The binder covers a mostly helical surface on a bacterial DNA-binding transcriptional regulator of the ArsR family. This surface combines a long helical stretch of aromatic, aliphatic and charged side chains with part of a neighbouring helix.

Target: MNHITMNHATSMQADAADQVFAALGDATRRAIVKLVAQGPQSVSALATALGVTLTAISQHLRVLQTCGLLRTRKVGRVRMCELDGQGLDVLAQWVTINRRMWEQRFDALDAMLQENPEGK

Starting binder, 91 residues in three helices: SKRLREALLSFFDRMDAKVEKVREEKGDSEPILRAYKLIQIEAFDILDAFAERLEEKLEEGEEEEEEEILEEFEEALEELEEAFDEFLEEQ

Here is the predicted structure of the unmutated complex.
């Protein structure tokens, strides 16, 4: 299966969208992306900043790399994490998906308010 | 939740306009585009937290607190917008 780093025809877009949506459905992964988008971070610095183990951060980073948001490279003995070259495009895709999801959640909230109206 | 939806949509409209104005004046800027995407992620984090609070209060039957939650949400978005304005002034 070709992944999100190859921006090919429509047959691959649904799979890439599922990967992006899943990757940023986790609050820790969103925090990682926010930190790394501000500049390259070592994997150990990310673990420290977020209060998680190196094992946990490595699992999160694998997910983010697979969907094309981040990449890692070694600089000496240090593993650095940075925004992938297509990372901004992937973030834009997630924003689009997330906006659509929130339209549905707003409808659900509206339904709850209608069952218990205080302004009517 | 009409107010929640309207506050979020108005926030995004204002932020889109700010980014477009800067692009017209200074051209494309990767730092500004990156900062805007971070702002969008943060706005959805804020929305997620406040929507969860609203859902909990409605389930508990404490509908009077809805207005307070909505006001706090709007204030949180204002703070985020101010932070972005400060960032843009530094560019």

All structures and outcomes here are computed predictions, not assay measurements. Each candidate adds mutations to the parent, the best binder so far.

## Candidate 1

Is E30P/L47S predicted to mature affinity? The binder's E30 grazes the target's L88, and L47 rests on target W102 and F106.

Result: No, predicted affinity erodes sharply. No reliable complex emerges. Proline may disturb helix 2 while serine removes hydrophobic surface, but their effects cannot be separated.

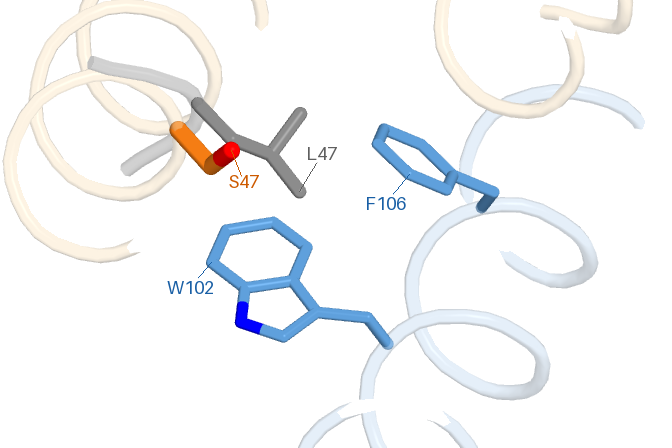
L47S beside target W102 and F106, with the old side chain gray, the new one orange and target residues blue. In every panel, a dashed line is a polar contact in that particular model; the description keeps to bonds found in a majority of the models.

## Candidate 2

Would P31A/F44L leave predicted binding unaffected? Binder P31 has no lasting contact, while F44 nestles among target W94, N98, R99 and W102.

Result: No, modelled binding drops steeply, and the binder's placement becomes uncertain. Leucine probably fills the space between the tryptophans less well than a flat ring.

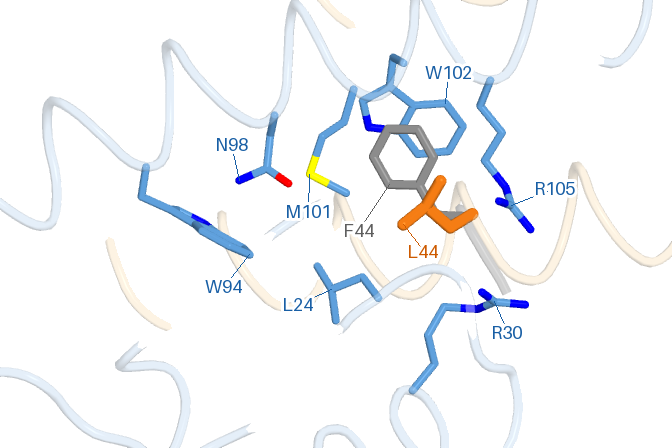
F44L among target residues including W94, N98 and W102.

## Candidate 3

Does L47S/E55Q make modelled binding better or worse? Binder L47 touches target W102 and F106, and E55 lies against target L109 and M112.

Result: Much worse, as predicted, with no dependable binding position. Shrinking one side chain and neutralizing another may loosen helix 2's hold.

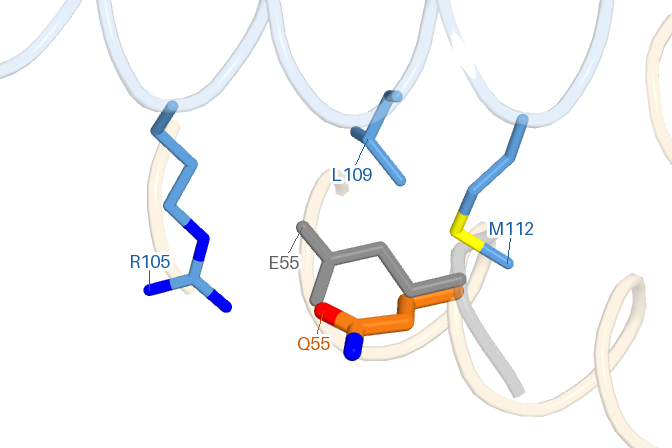
E55Q near target R105, L109 and M112.

## Candidate 4

Is K37L/E63A a stronger or weaker predicted binder? Binder K37 leans on target L91 and A92, and E63 on target N116.

Result: Stronger in the prediction, and it becomes the parent. L37 meets target L88 and A92, while A63 brushes target E118. Binder D16 and Q40 gain polar bonds to target R99. Leucine plausibly suits this nonpolar patch better than lysine, though either mutation could contribute.

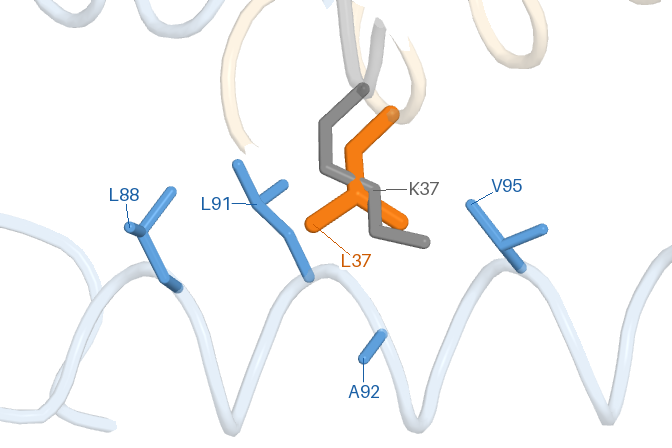
K37L beside target L88, L91, A92 and V95.

## Candidate 5

Would K2G/L47S count as affinity-maturing in the model? Binder K2's backbone hydrogen-bonds to target D110, and L47 still contacts target W102 and F106.

Result: Yes, predicted affinity matures, and both mutations carry forward. S47 keeps both aromatic neighbours. G2 only skims the target, but binder L4 now reaches target F106, L109 and D110, perhaps because glycine lets helix 1 resettle. Serine at 47 is therefore tolerated here, so its earlier showings may reflect its companion mutations or the older parent.

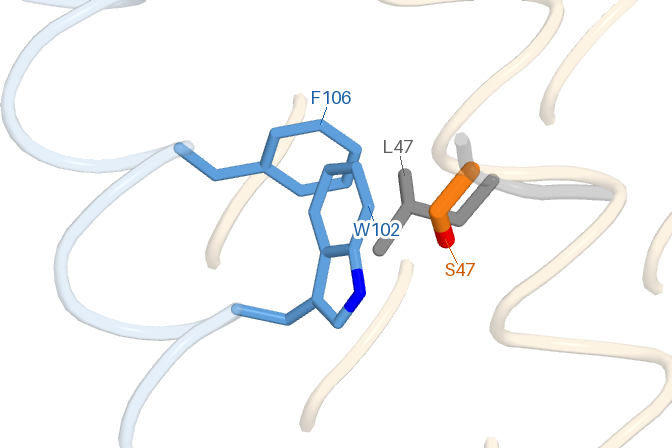
L47S against target W102 and F106.

## Candidate 6

Is computed binding unchanged by D16F/D48L? Binder D16 forms a salt bridge with target R99, and D48 bridges to target R105 while touching W102.

Result: No, it is expected to fall heavily. No trustworthy complex forms, probably because two target arginines lose their acidic partners.

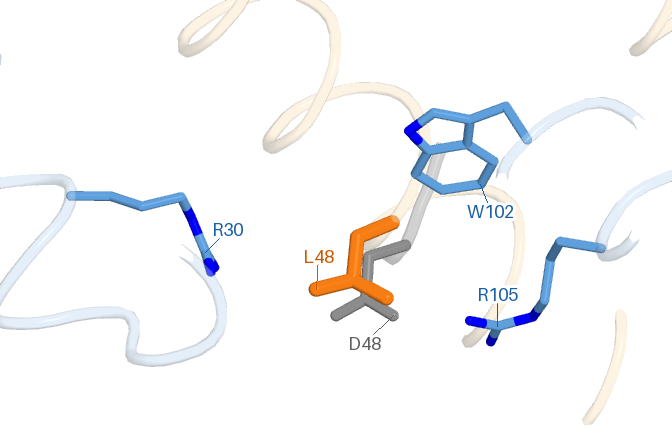
D48L near target R30, W102 and R105.

## Candidate 7

Does R5K/L9S leave predicted binding better or worse? Binder R5 touches target D107 and bonds to D110 through its backbone, while L9 sits against target E103.

Result: Better in the model, making this the parent. K5 keeps those contacts and adds target F106, and S9 hydrogen-bonds to target E103. A hydroxyl likely suits that acid better than leucine does, although neither mutation is tested alone.

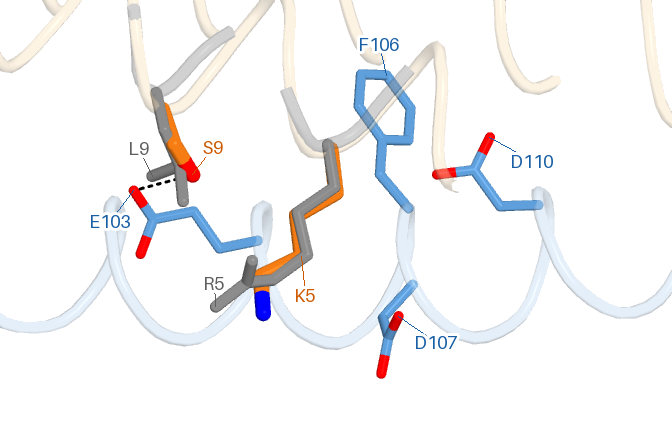
R5K and L9S with target E103, F106, D107 and D110.

## Candidate 8

Should F44Y/L70V bind more strongly or more weakly? Binder F44 contacts target W94, V95, N98, R99 and W102, and L70 touches target L113.

Result: Far more weakly, by prediction. Y44 trades target V95 and R99 for R30, and V70 loses its contact. The hydroxyl may displace the ring, while valine seems too short.

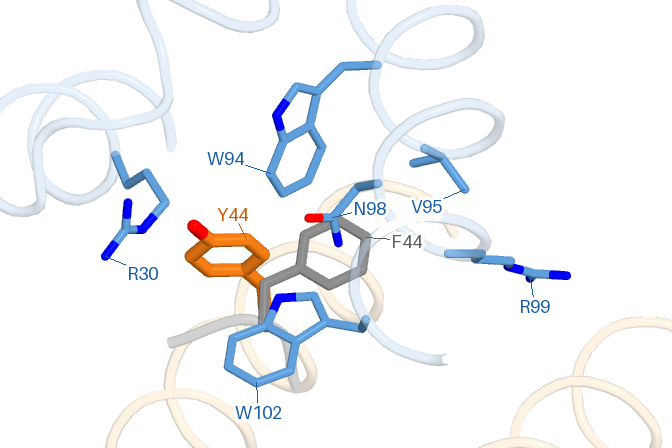
F44Y among target R30, W94, V95, N98, R99 and W102.

## Candidate 9

Is F44M/L58I expected to mature affinity? Binder F44 occupies the site between target W94 and W102, and L58 lies on target M112 and L113.

Result: No, modelled affinity erodes. Both replacements keep the same neighbours, so contacts alone do not explain it. Flexible methionine may fit less snugly than phenylalanine.

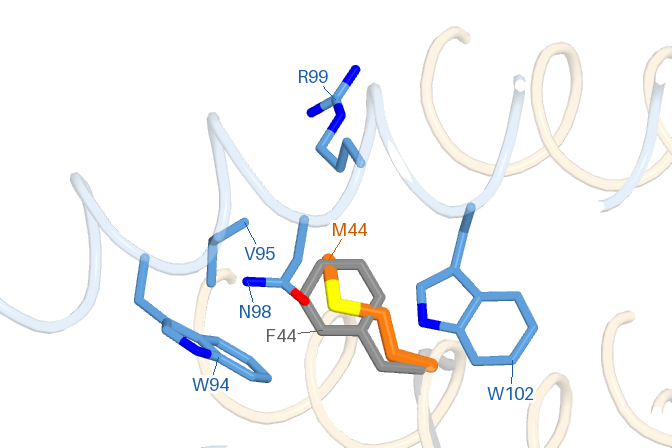
M44 from F44M among target W94, V95, N98, R99 and W102.

## Candidate 10

Would D45S/D48Y leave modelled binding as it is? Binder D45 pairs with target R30 and K34, and D48 pairs with target R105 beside W102.

Result: No, predicted binding drops greatly. S45 retains only a hydrogen bond to target K34, and Y48 only touches target W102. Losing the salt bridges to this basic edge is the likely cost.

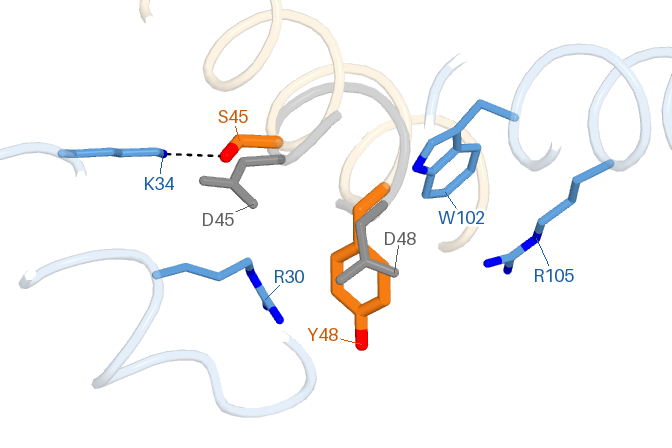
D45S and D48Y with target R30, K34, W102 and R105.

## Candidate 11

Is computed binding better or worse with R3H/Q40W? Binder R3's backbone bonds to target D110, while Q40 touches target V95 and hydrogen-bonds to R99.

Result: Worse in the prediction. H3 only grazes target D110, and W40 keeps target V95 without bonding to R99. Extra bulk apparently fails to replace the lost hydrogen bonds.

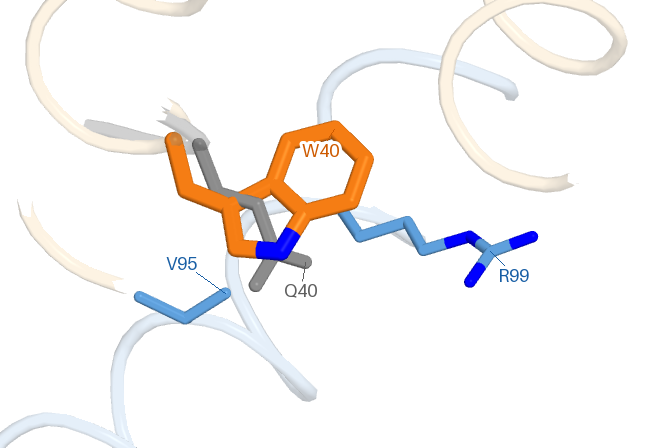
Q40W beside target V95 and R99.

## Candidate 12

Is S47D/L54Y modelled as a stronger or weaker binder? Binder S47 sits against target W102 and F106, and L54 brushes target L113.

Result: Much weaker, as modelled. The binder docks differently, and neither new residue holds a contact. Leucine and serine can both sit at 47, so a charge against the aromatic rings may be the trouble, though Y54 could contribute.

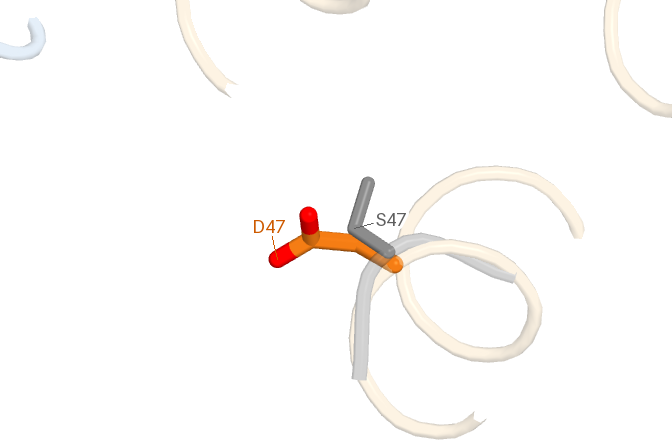
Close-up of S47D, with parent and candidate overlaid.

## Candidate 13

Would E42V/F73L be a predicted gain in affinity? Binder E42 forms a salt bridge with target K34, and F73 rests on target F106.

Result: No, computed affinity erodes severely, leaving no credible complex. Removing a charge pair and an aromatic contact together may be responsible.

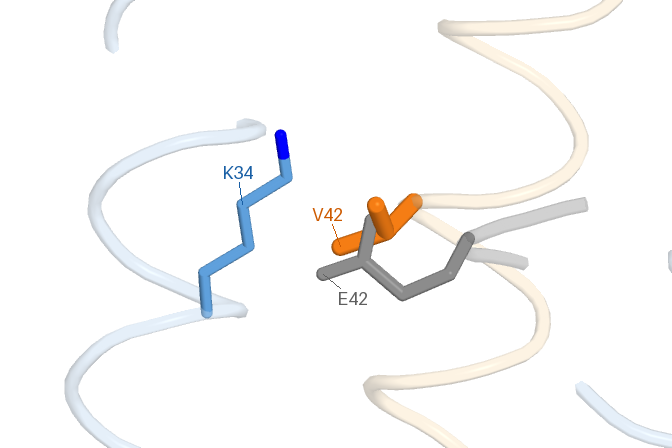
E42V next to target K34.

## Candidate 14

Is predicted binding indifferent to F12Y/A51L? Binder F12 lies along target R99, and A51 against target W102.

Result: No, it declines in the model. Y12 keeps target R99, and L51 adds target R105. However, binder R3 and L4 lose their backbone bonds to target D110, with G2 bonding instead. The larger side chains may nudge helix 1 out of place.

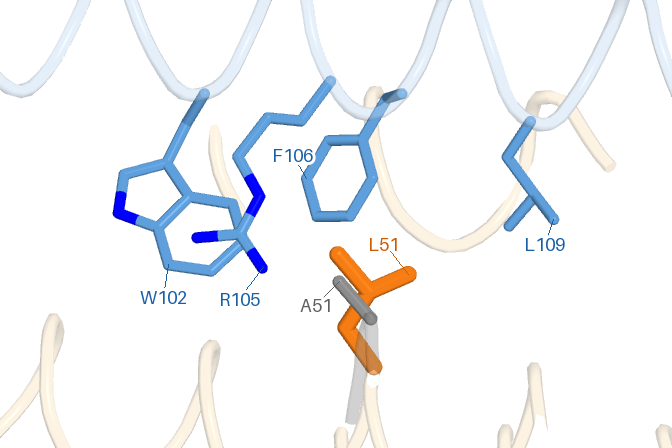
A51L near target W102, R105, F106 and L109.

## Candidate 15

Does R34L/E55Q make expected binding better or worse? Binder R34 hydrogen-bonds to the backbone of target A37 and touches L88, while E55 bridges to target R105.

Result: Far worse, by prediction. L34 touches target A37 and L88 without the hydrogen bond, and Q55 merely skims target L109. Binder D48 also loses its bridge to target R105. These polar losses probably outweigh the new packing.

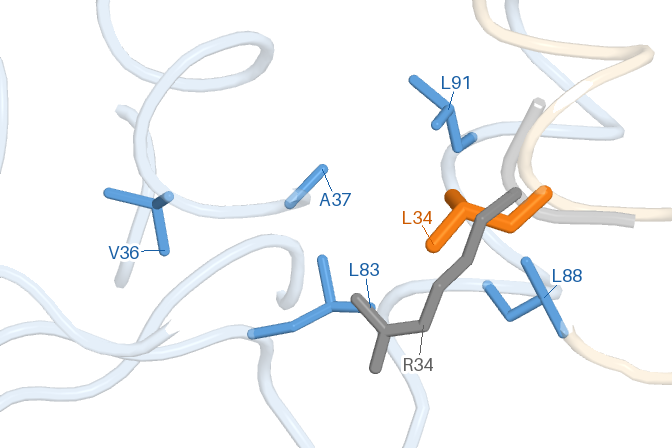
R34L among target V36, A37, L83, L88 and L91.

## Candidate 16

Is K5R/E66I a stronger or weaker binder in the model? Binder K5 contacts target F106, D107 and D110, and E66 touches target L113.

Result: Neither, its predicted binding is about on par, and the parent stays. R5 gives up target F106 but bridges to E103 and D107, and I66 keeps target L113. Either basic residue seems to suit this acidic patch.

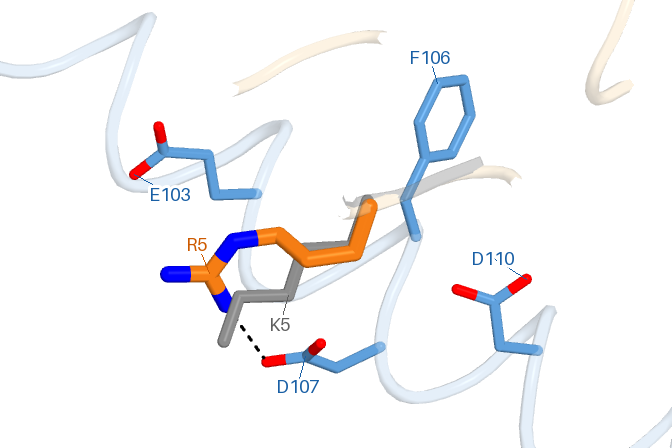
K5R with target E103, F106, D107 and D110.

## Candidate 17

Is G2N/R34L predicted to be affinity-maturing? Binder G2 lightly touches target D110 and Q114, and R34 contacts target L88 and bonds to A37's backbone.

Result: No, predicted affinity erodes markedly. N2 grazes target D110, and L34 lies among target V33, A37, L83 and L88. Binder D45 loses its bridge to target K34. Both R34L candidates fare badly, suggesting that arginine's hydrogen bond helps position helix 2.

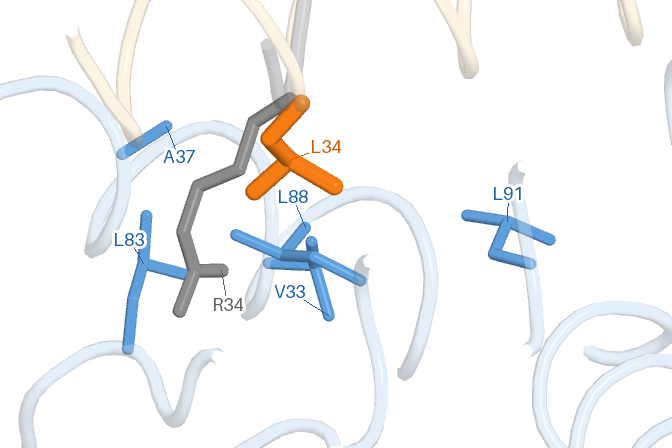
R34L with target V33, A37, L83, L88 and L91, parent and candidate overlaid.

## What the predictions favor

The best design is candidate 7, carrying K2G/R5K/L9S/K37L/L47S/E63A. It has a confidently modelled interface and is predicted to bind far better than the start.

Final binder: SGRLKEALSSFFDRMDAKVEKVREEKGDSEPILRAYLLIQIEAFDISDAFAERLEEKLEEGEAEEEEEILEEFEEALEELEEAFDEFLEEQ

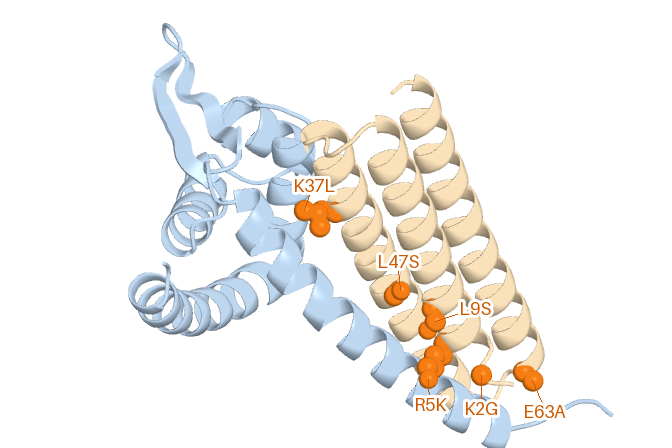
The whole final complex, target pale blue and binder pale orange, with side chains that differ from the start as orange spheres.

Because mutations come in pairs, single-position preferences remain inferences. The predictions favor a nonpolar centre on binder helix 2: phenylalanine at 44 between target W94 and W102, and leucine at 37 against target L91, A92 and V95. Binder F73 and L70 extend this packing to target F106 and L113.

Around that centre, they favor matched polar partners. Binder acids at 42, 45, 48 and 55 face target R30, K34 and R105, while binder D16 and Q40 engage target R99. Arginine at binder 34 bonds to target A37's backbone. On helix 1, lysine or arginine at 5 and serine at 9 suit the target's acidic patch, with nearby backbone bonds to target D110.

The predictions argue against replacing binder F44 or R34, neutralizing those acids, putting a charge at 47, or adding bulk at 40 and 51.